Fitting a minibinder to an AIG2-like domain

A tyrosine sits on a loop of the target, a gamma-glutamylcyclotransferase AIG2-like domain-containing protein, offering both a ring to lean on and a hydroxyl for hydrogen bonding. The site around it mixes charged side chains with hydrophobic patches.

Target sequence: MQTVFVYGTLRAGEVNDIREAAARNEIAEPNLLGTATVRGHLFDFGAYPGLVADEQGVDVIGDVYEIDDELVAVLDEIEAVFPGVEGRFLAREVMVKVDDNVVNCRFYPVTPHAAKGLPEIKSGDWVQYRTTR

Starting minibinder, 94 residues: SADEKAEEMVEVRKLKFLHQAQDKIKESTNKKVIKQLKKYIKKADKQMSKKLDKFLKKHHGHHTHKQDNKLYKQVFKISKKYAKKVYKTVKANQ

Folding the sequences together gives this model.
Amino acid sequence: MQTVFVYGTLRAGEVNDIREAAARNEIAEPNLLGTATVRGHLFDFGAYPGLVADEQGVDVIGDVYEIDDELVAVLDEIEAVFPGVEGRFLAREVMVKVDDNVVNCRFYPVTPHAAKGLPEIKSGDWVQYRTTR
Amino acid sequence: SADEKAEEMVEVRKLKFLHQAQDKIKESTNKKVIKQLKKYIKKADKQMSKKLDKFLKKHHGHHTHKQDNKLYKQVFKISKKYAKKVYKTVKANQ
């Protein structure tokens, strides 16, 4: 079991909804622990957002799931994280507070360079931004 | 609709590859590298679009999770192939 923080297309109701991804791959259903935030800057890449982690940023809203280890490879595929290939998205870990618990979560930030010059989503909320733009 | 969702899923994956390759073009001052990367982008986009088009024609909006997953794995295989080609081209010309 691993814990993941998802802030974009993997969120509930979004195009790559993590629960649907698990079902398609016949992997155990992810367990939603709640919503939480990660400090940073959220950017509009058009069809998906990218988070640049930064303690000086804003609260970026996401869903926290406990997942089967088998689902990690699927998430890496969706986020285009390729072993040995430099890309925009990275696989990293961050301590996330969910209610009164602090958990170490896998998440997929982007490099600051990849976000350069893109529109910032100042609210830190991809789902709200996508539905209102 | 099921077709619209498959289209959106493939589009997101296409754009992630496209943006990664565009970053390498933006970082490069080598005209031969830029031209080769643009060629890879065009080839990858065409191949992924062809997979989606064939999938939509074959299933006519009636496809299972297993059929969807097969499409997504095929699209991923193409994107991985061209991501490696982009990386090798850039590295060989540093």

That tyrosine is Tyr48. The binder's first helix runs past it and the target's Val15, Glu79 and Arg88, while the third helix meets the target's Arg24, Glu77 and Phe82. Each candidate makes a substitution in the incumbent, the best design so far. All structures and binding effects here are computed, not measured.

Problem: Is predicted binding tighter or looser after Lys16→His?

Solution: Far looser. The binder's Lys16, on the first helix, lies against target Tyr48, Glu79, Ala80 and Phe89, forms a salt bridge with Glu79 and hydrogen-bonds to the Ile78 backbone. The histidine variant has no reliable pose. Shorter and mostly uncharged, histidine probably cannot replace lysine's reach or charge.

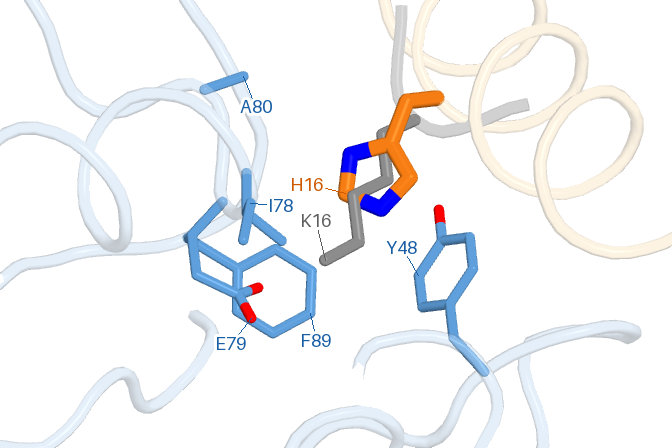
Lys16→His with target Tyr48, Ile78, Glu79, Ala80 and Phe89, showing the old side chain in gray, the new one in orange and target residues in blue. Dashes in these pictures mark polar contacts in a single prediction; the description keeps to bonds found in a majority of the models.

Problem: Where does Phe76→Met stand relative to the incumbent in predicted binding?

Solution: Behind it. On the binder's third helix, Phe76 rests against target Glu77 and Phe82. With methionine, the binder's placement becomes uncertain, suggesting that a flexible chain is a poor stand-in for the broad, rigid ring.

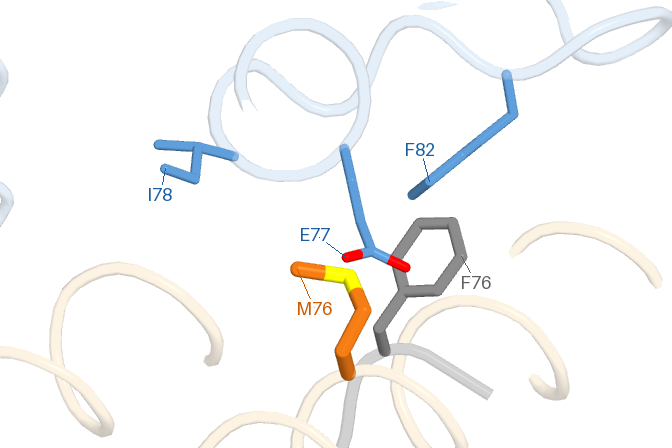
Phe76→Met with target Glu77, Ile78 and Phe82.

Problem: If Asn69→Thr goes into the binder, is the modelled complex more or less stable?

Solution: Less stable. Asn69, on the binder's third helix, touches target Arg24 and hydrogen-bonds to target Asn25. The candidate yields no dependable pose, but threonine's hydroxyl may fall short of where the amide reaches.

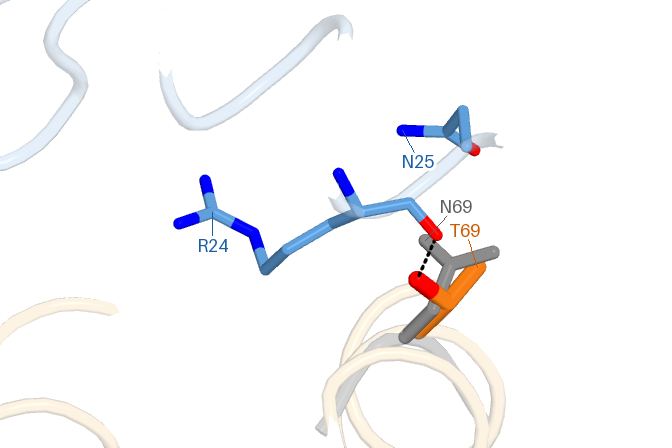
Asn69→Thr with target Arg24 and Asn25.

Problem: How does binding shift if the binder takes on Lys5→Asn?

Solution: It is predicted to weaken. Lys5, early in the binder's first helix, forms a salt bridge with target Glu20. A short, neutral asparagine cannot keep that pairing, which is a plausible cause, although the new pose is too uncertain to confirm it.

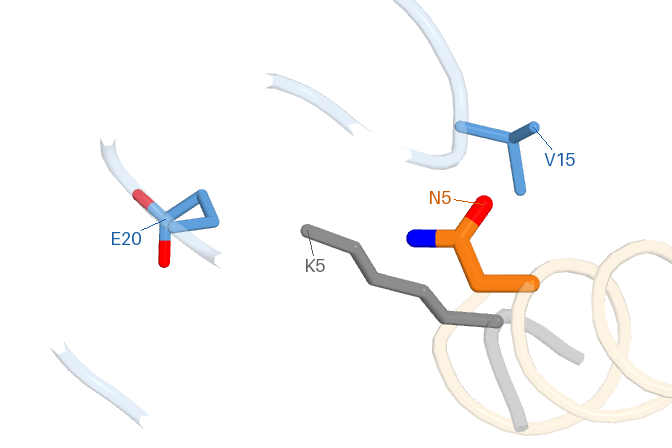
Lys5→Asn with target Val15 and Glu20.

Problem: Is His65→Tyr a gain, a loss or neutral for predicted binding?

Solution: Neutral. The binder's His65, on the third helix, leans on target Arg24, and tyrosine extends the contact to Ala23. Elsewhere, binder Leu15 picks up target Ala47, while contacts with target Ala80 and Arg88 drop away. The changes may cancel, and the incumbent stays.

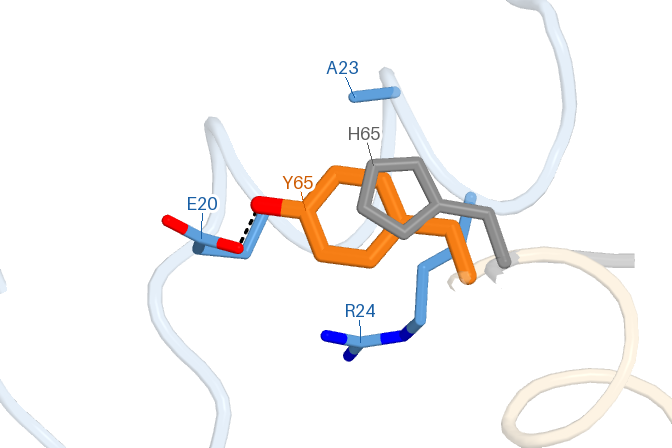
His65→Tyr with target Glu20, Ala23 and Arg24.

Problem: True or false: with Lys73→Met, predicted binding falls below the incumbent's.

Solution: True, it is predicted to bind less well. The binder's Lys73, on the third helix, touches target Glu77 and forms a salt bridge with it. Methionine settles against target Arg24 instead. Other contacts rearrange, and binder Lys80 pairs with Glu77, but this apparently does not repay the loss.

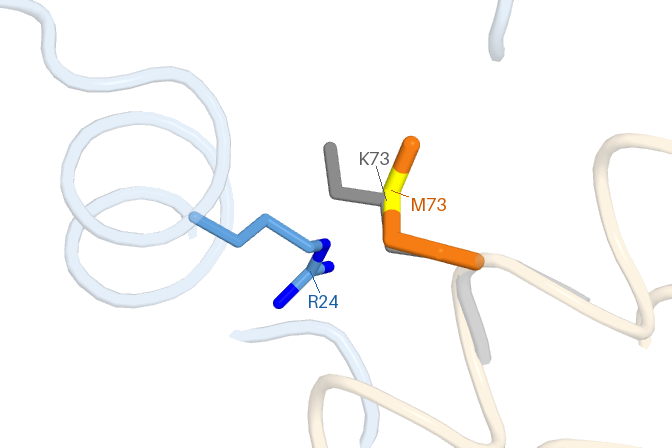
Lys73→Met with target Arg24, the old binder overlaid on the new pose.

Problem: Is predicted binding tighter or looser after Leu15→Asn?

Solution: Neither, really. Leucine and asparagine alike only graze target Ala47 and Tyr48 from the binder's first helix, so there seems to be little at stake. The starting design remains the incumbent.

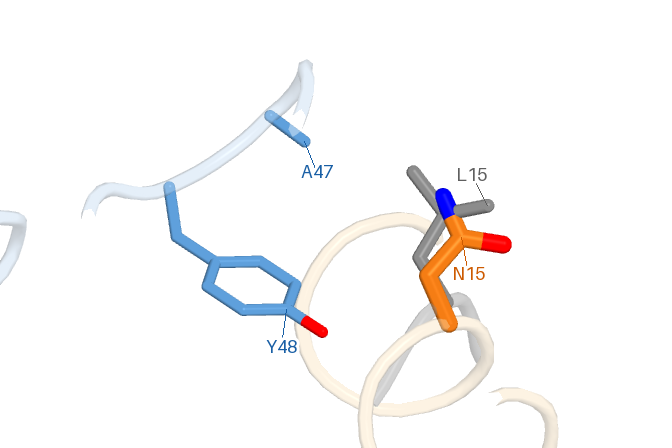
Leu15→Asn with target Ala47 and Tyr48.

Problem: Where does Lys26→Ser stand relative to the incumbent in predicted binding?

Solution: Ahead, and it becomes the new incumbent. Neither side chain at this first-helix position keeps any lasting contact with the target. Elsewhere, binder Arg13 gains hydrogen bonds to the backbone of target Glu77 and Ile78 and nestles against Ile78, while binder Lys16 and Phe76 lose touch with target Ala80 and Phe82, respectively. The benefit may be indirect, since local contacts do not explain it.

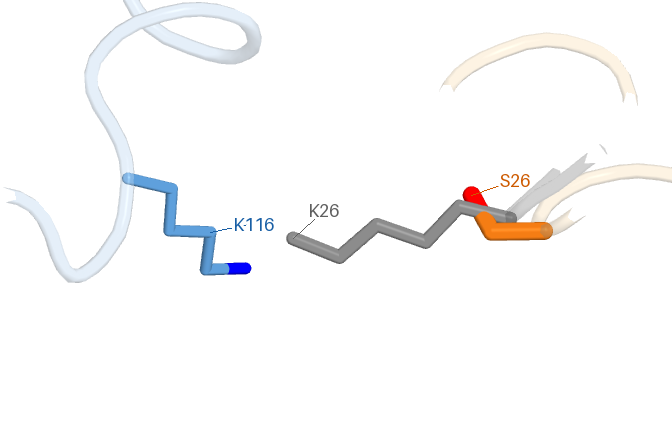
Lys26→Ser with target Lys116.

Problem: If Tyr72→Phe goes into the binder, is the modelled complex more or less stable?

Solution: Less stable. Either ring, projecting from the binder's third helix, lies against target Arg24. The tyrosine hydroxyl may suit these polar surroundings, but the contacts show no cause for the difference.

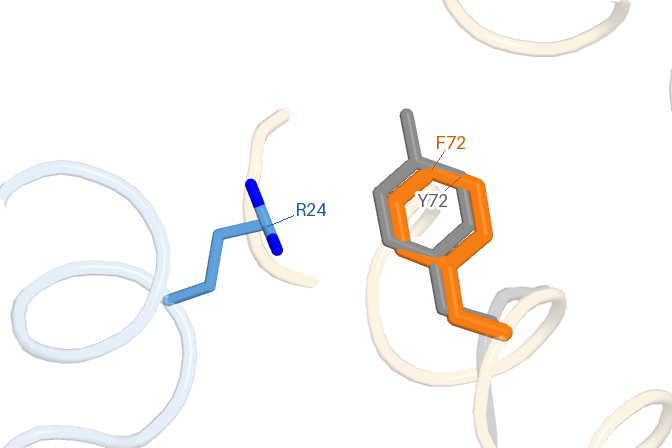
Tyr72→Phe with target Arg24.

Problem: How does binding shift if the binder takes on Glu27→Asn?

Solution: It is predicted to weaken sharply. Glu27, on the binder's first helix, hydrogen-bonds to target His113, which the shorter, uncharged asparagine merely brushes. Binder Arg13, Gln20 and Lys73 also lose contacts, so the glutamate may steady the wider interface.

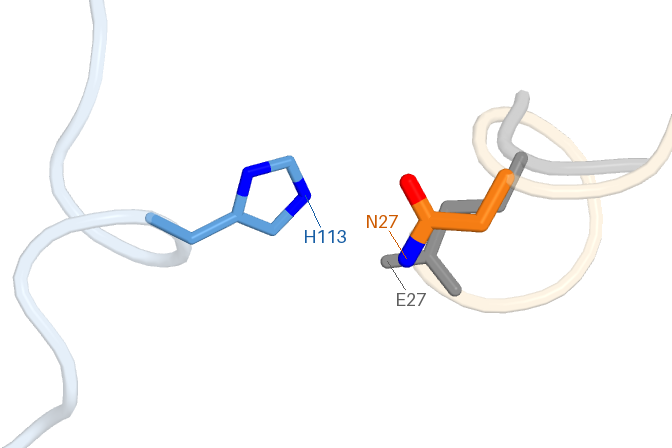
Glu27→Asn with target His113.

Problem: Is His19→Asp a gain, a loss or neutral for predicted binding?

Solution: A loss. His19, on the binder's first helix, sits against target Tyr48 and Arg88 and hydrogen-bonds to Tyr48. Aspartate keeps that bond and adds a salt bridge to Arg88, but no longer packs against the tyrosine. Binder Arg13 also leaves target Glu77 and Ile78 and approaches the like-charged target Arg24. These costs seem to outweigh the new salt bridge and other added contacts.

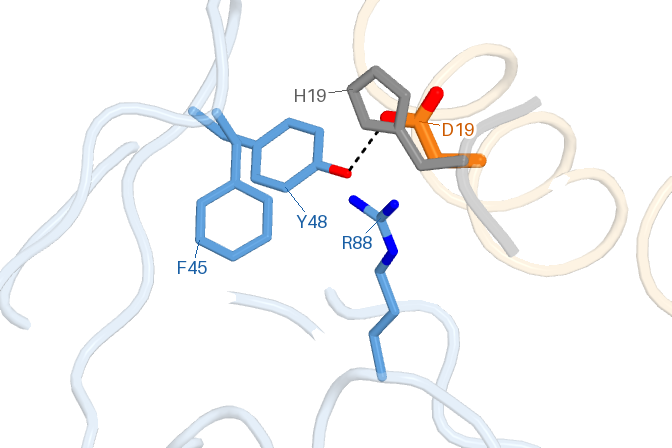
His19→Asp with target Phe45, Tyr48 and Arg88.

Problem: True or false: with Lys5→Arg, predicted binding falls below the incumbent's.

Solution: False, it is expected to bind about as well, and the incumbent stays. Binder Lys5 touches target Val15 and pairs with target Glu20, whereas arginine only skims both. Given the setback with asparagine, positive charge here may matter more than a precise salt bridge.

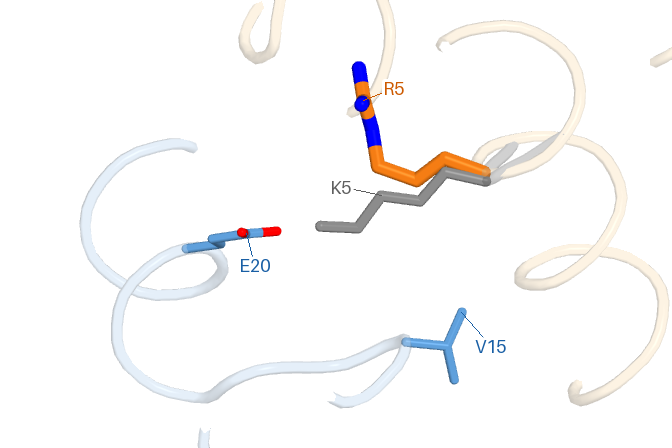
Lys5→Arg with target Val15 and Glu20.

Problem: Is predicted binding tighter or looser after Phe76→Gln?

Solution: Looser. In the incumbent, Phe76 presses against target Glu77 and Ile78, which glutamine hardly reaches. Binder Met9, Gln20 and Lys73 lose contacts too. A polar, flexible side chain probably cannot supply the ring's packing surface.

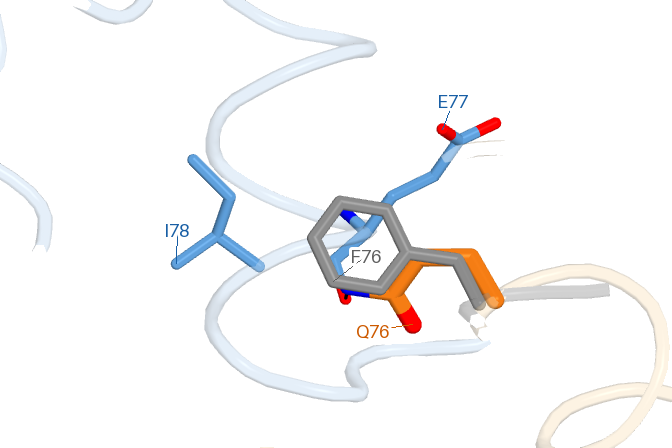
Phe76→Gln with target Glu77 and Ile78.

Problem: Where does Phe76→Met stand in predicted binding, now that the incumbent carries Ser26?

Solution: Far behind. The ring that meets target Glu77 and Ile78 is gone, and again no trustworthy pose emerges. Since both methionine and glutamine fall short, the position seems to need aromatic shape beyond simple hydrophobicity.

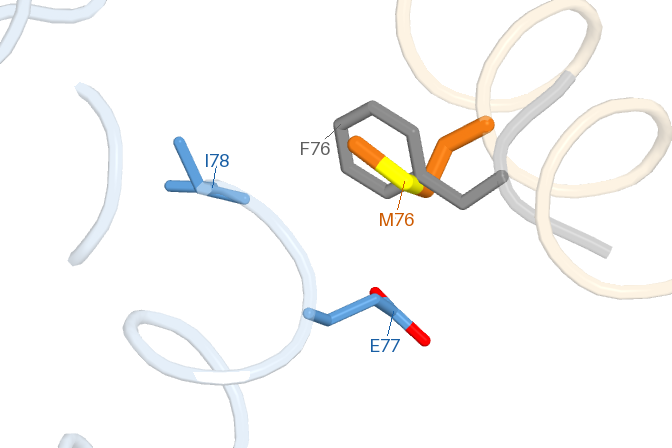
Phe76→Met with target Glu77 and Ile78.

Problem: If Arg13→Gln goes into the binder, is the modelled complex more or less stable?

Solution: Far more stable, and the substitution joins Ser26 in the incumbent. On the binder's first helix, glutamine keeps arginine's hydrogen bond to the target's Ile78 backbone, but gives up the packing on Ile78 and the bond to the Glu77 backbone. Contacts alone do not explain the gain. Shedding a positive charge near binder Lys16 and target Arg24 may help.

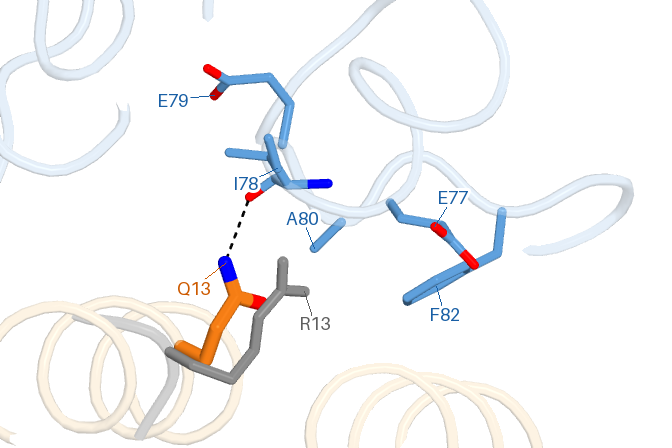
Arg13→Gln with target Glu77, Ile78, Glu79, Ala80 and Phe82.

Problem: How does binding shift if the binder takes on Gln20→Arg?

Solution: It is predicted to strengthen, and the substitution is kept. Gln20, on the binder's first helix, touches target Arg88 and hydrogen-bonds to the target's Glu86 backbone. Arginine gives up the Arg88 contact but bonds to the backbone of both Ala80 and Glu86, while binder Leu15 settles onto target Ala47. Arginine's length and donor-rich tip probably let it span the loop's carbonyls.

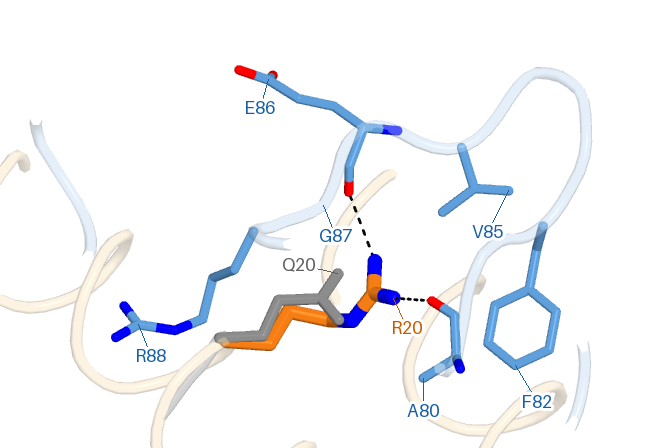
Gln20→Arg with target Ala80, Phe82, Val85, Glu86, Gly87 and Arg88.

The best design overall carries Arg13→Gln/Gln20→Arg/Lys26→Ser. It is predicted to bind far better than the starting design, with a confidently modelled interface.

Final sequence: SADEKAEEMVEVQKLKFLHRAQDKISESTNKKVIKQLKKYIKKADKQMSKKLDKFLKKHHGHHTHKQDNKLYKQVFKISKKYAKKVYKTVKANQ

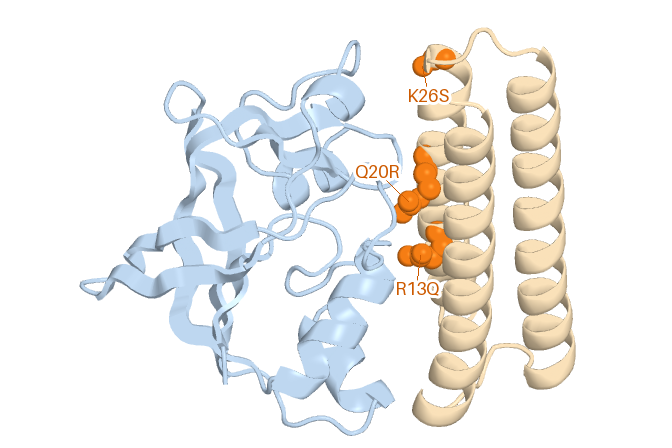
The final complex, with the target in pale blue, the binder in pale orange and the side chains that differ from the start as orange spheres.

The predictions favor a first helix that reaches the target's polar groups. Binder Lys16 pairs with target Glu79, binder His19 both packs against and bonds to target Tyr48, and binder Glu27 holds target His113. For the target's exposed backbone, they favor neutral glutamine at binder position 13 and arginine at 20. Position 5 accepts lysine or arginine, serine is preferred to lysine at 26, and positions 15 and 65 tolerate the substitutions tried.

On the binder's third helix, the predictions favor Phe76 against target Glu77 and Ile78, Lys73 paired with target Glu77, and Asn69 and Tyr72 beside target Arg24. They argue against shortening or neutralizing the binder's charged residues at 5, 16, 27 and 73, replacing the ring at 76 with a flexible chain, removing the hydroxyl at 72, or trading the packing on target Tyr48 for an extra salt bridge.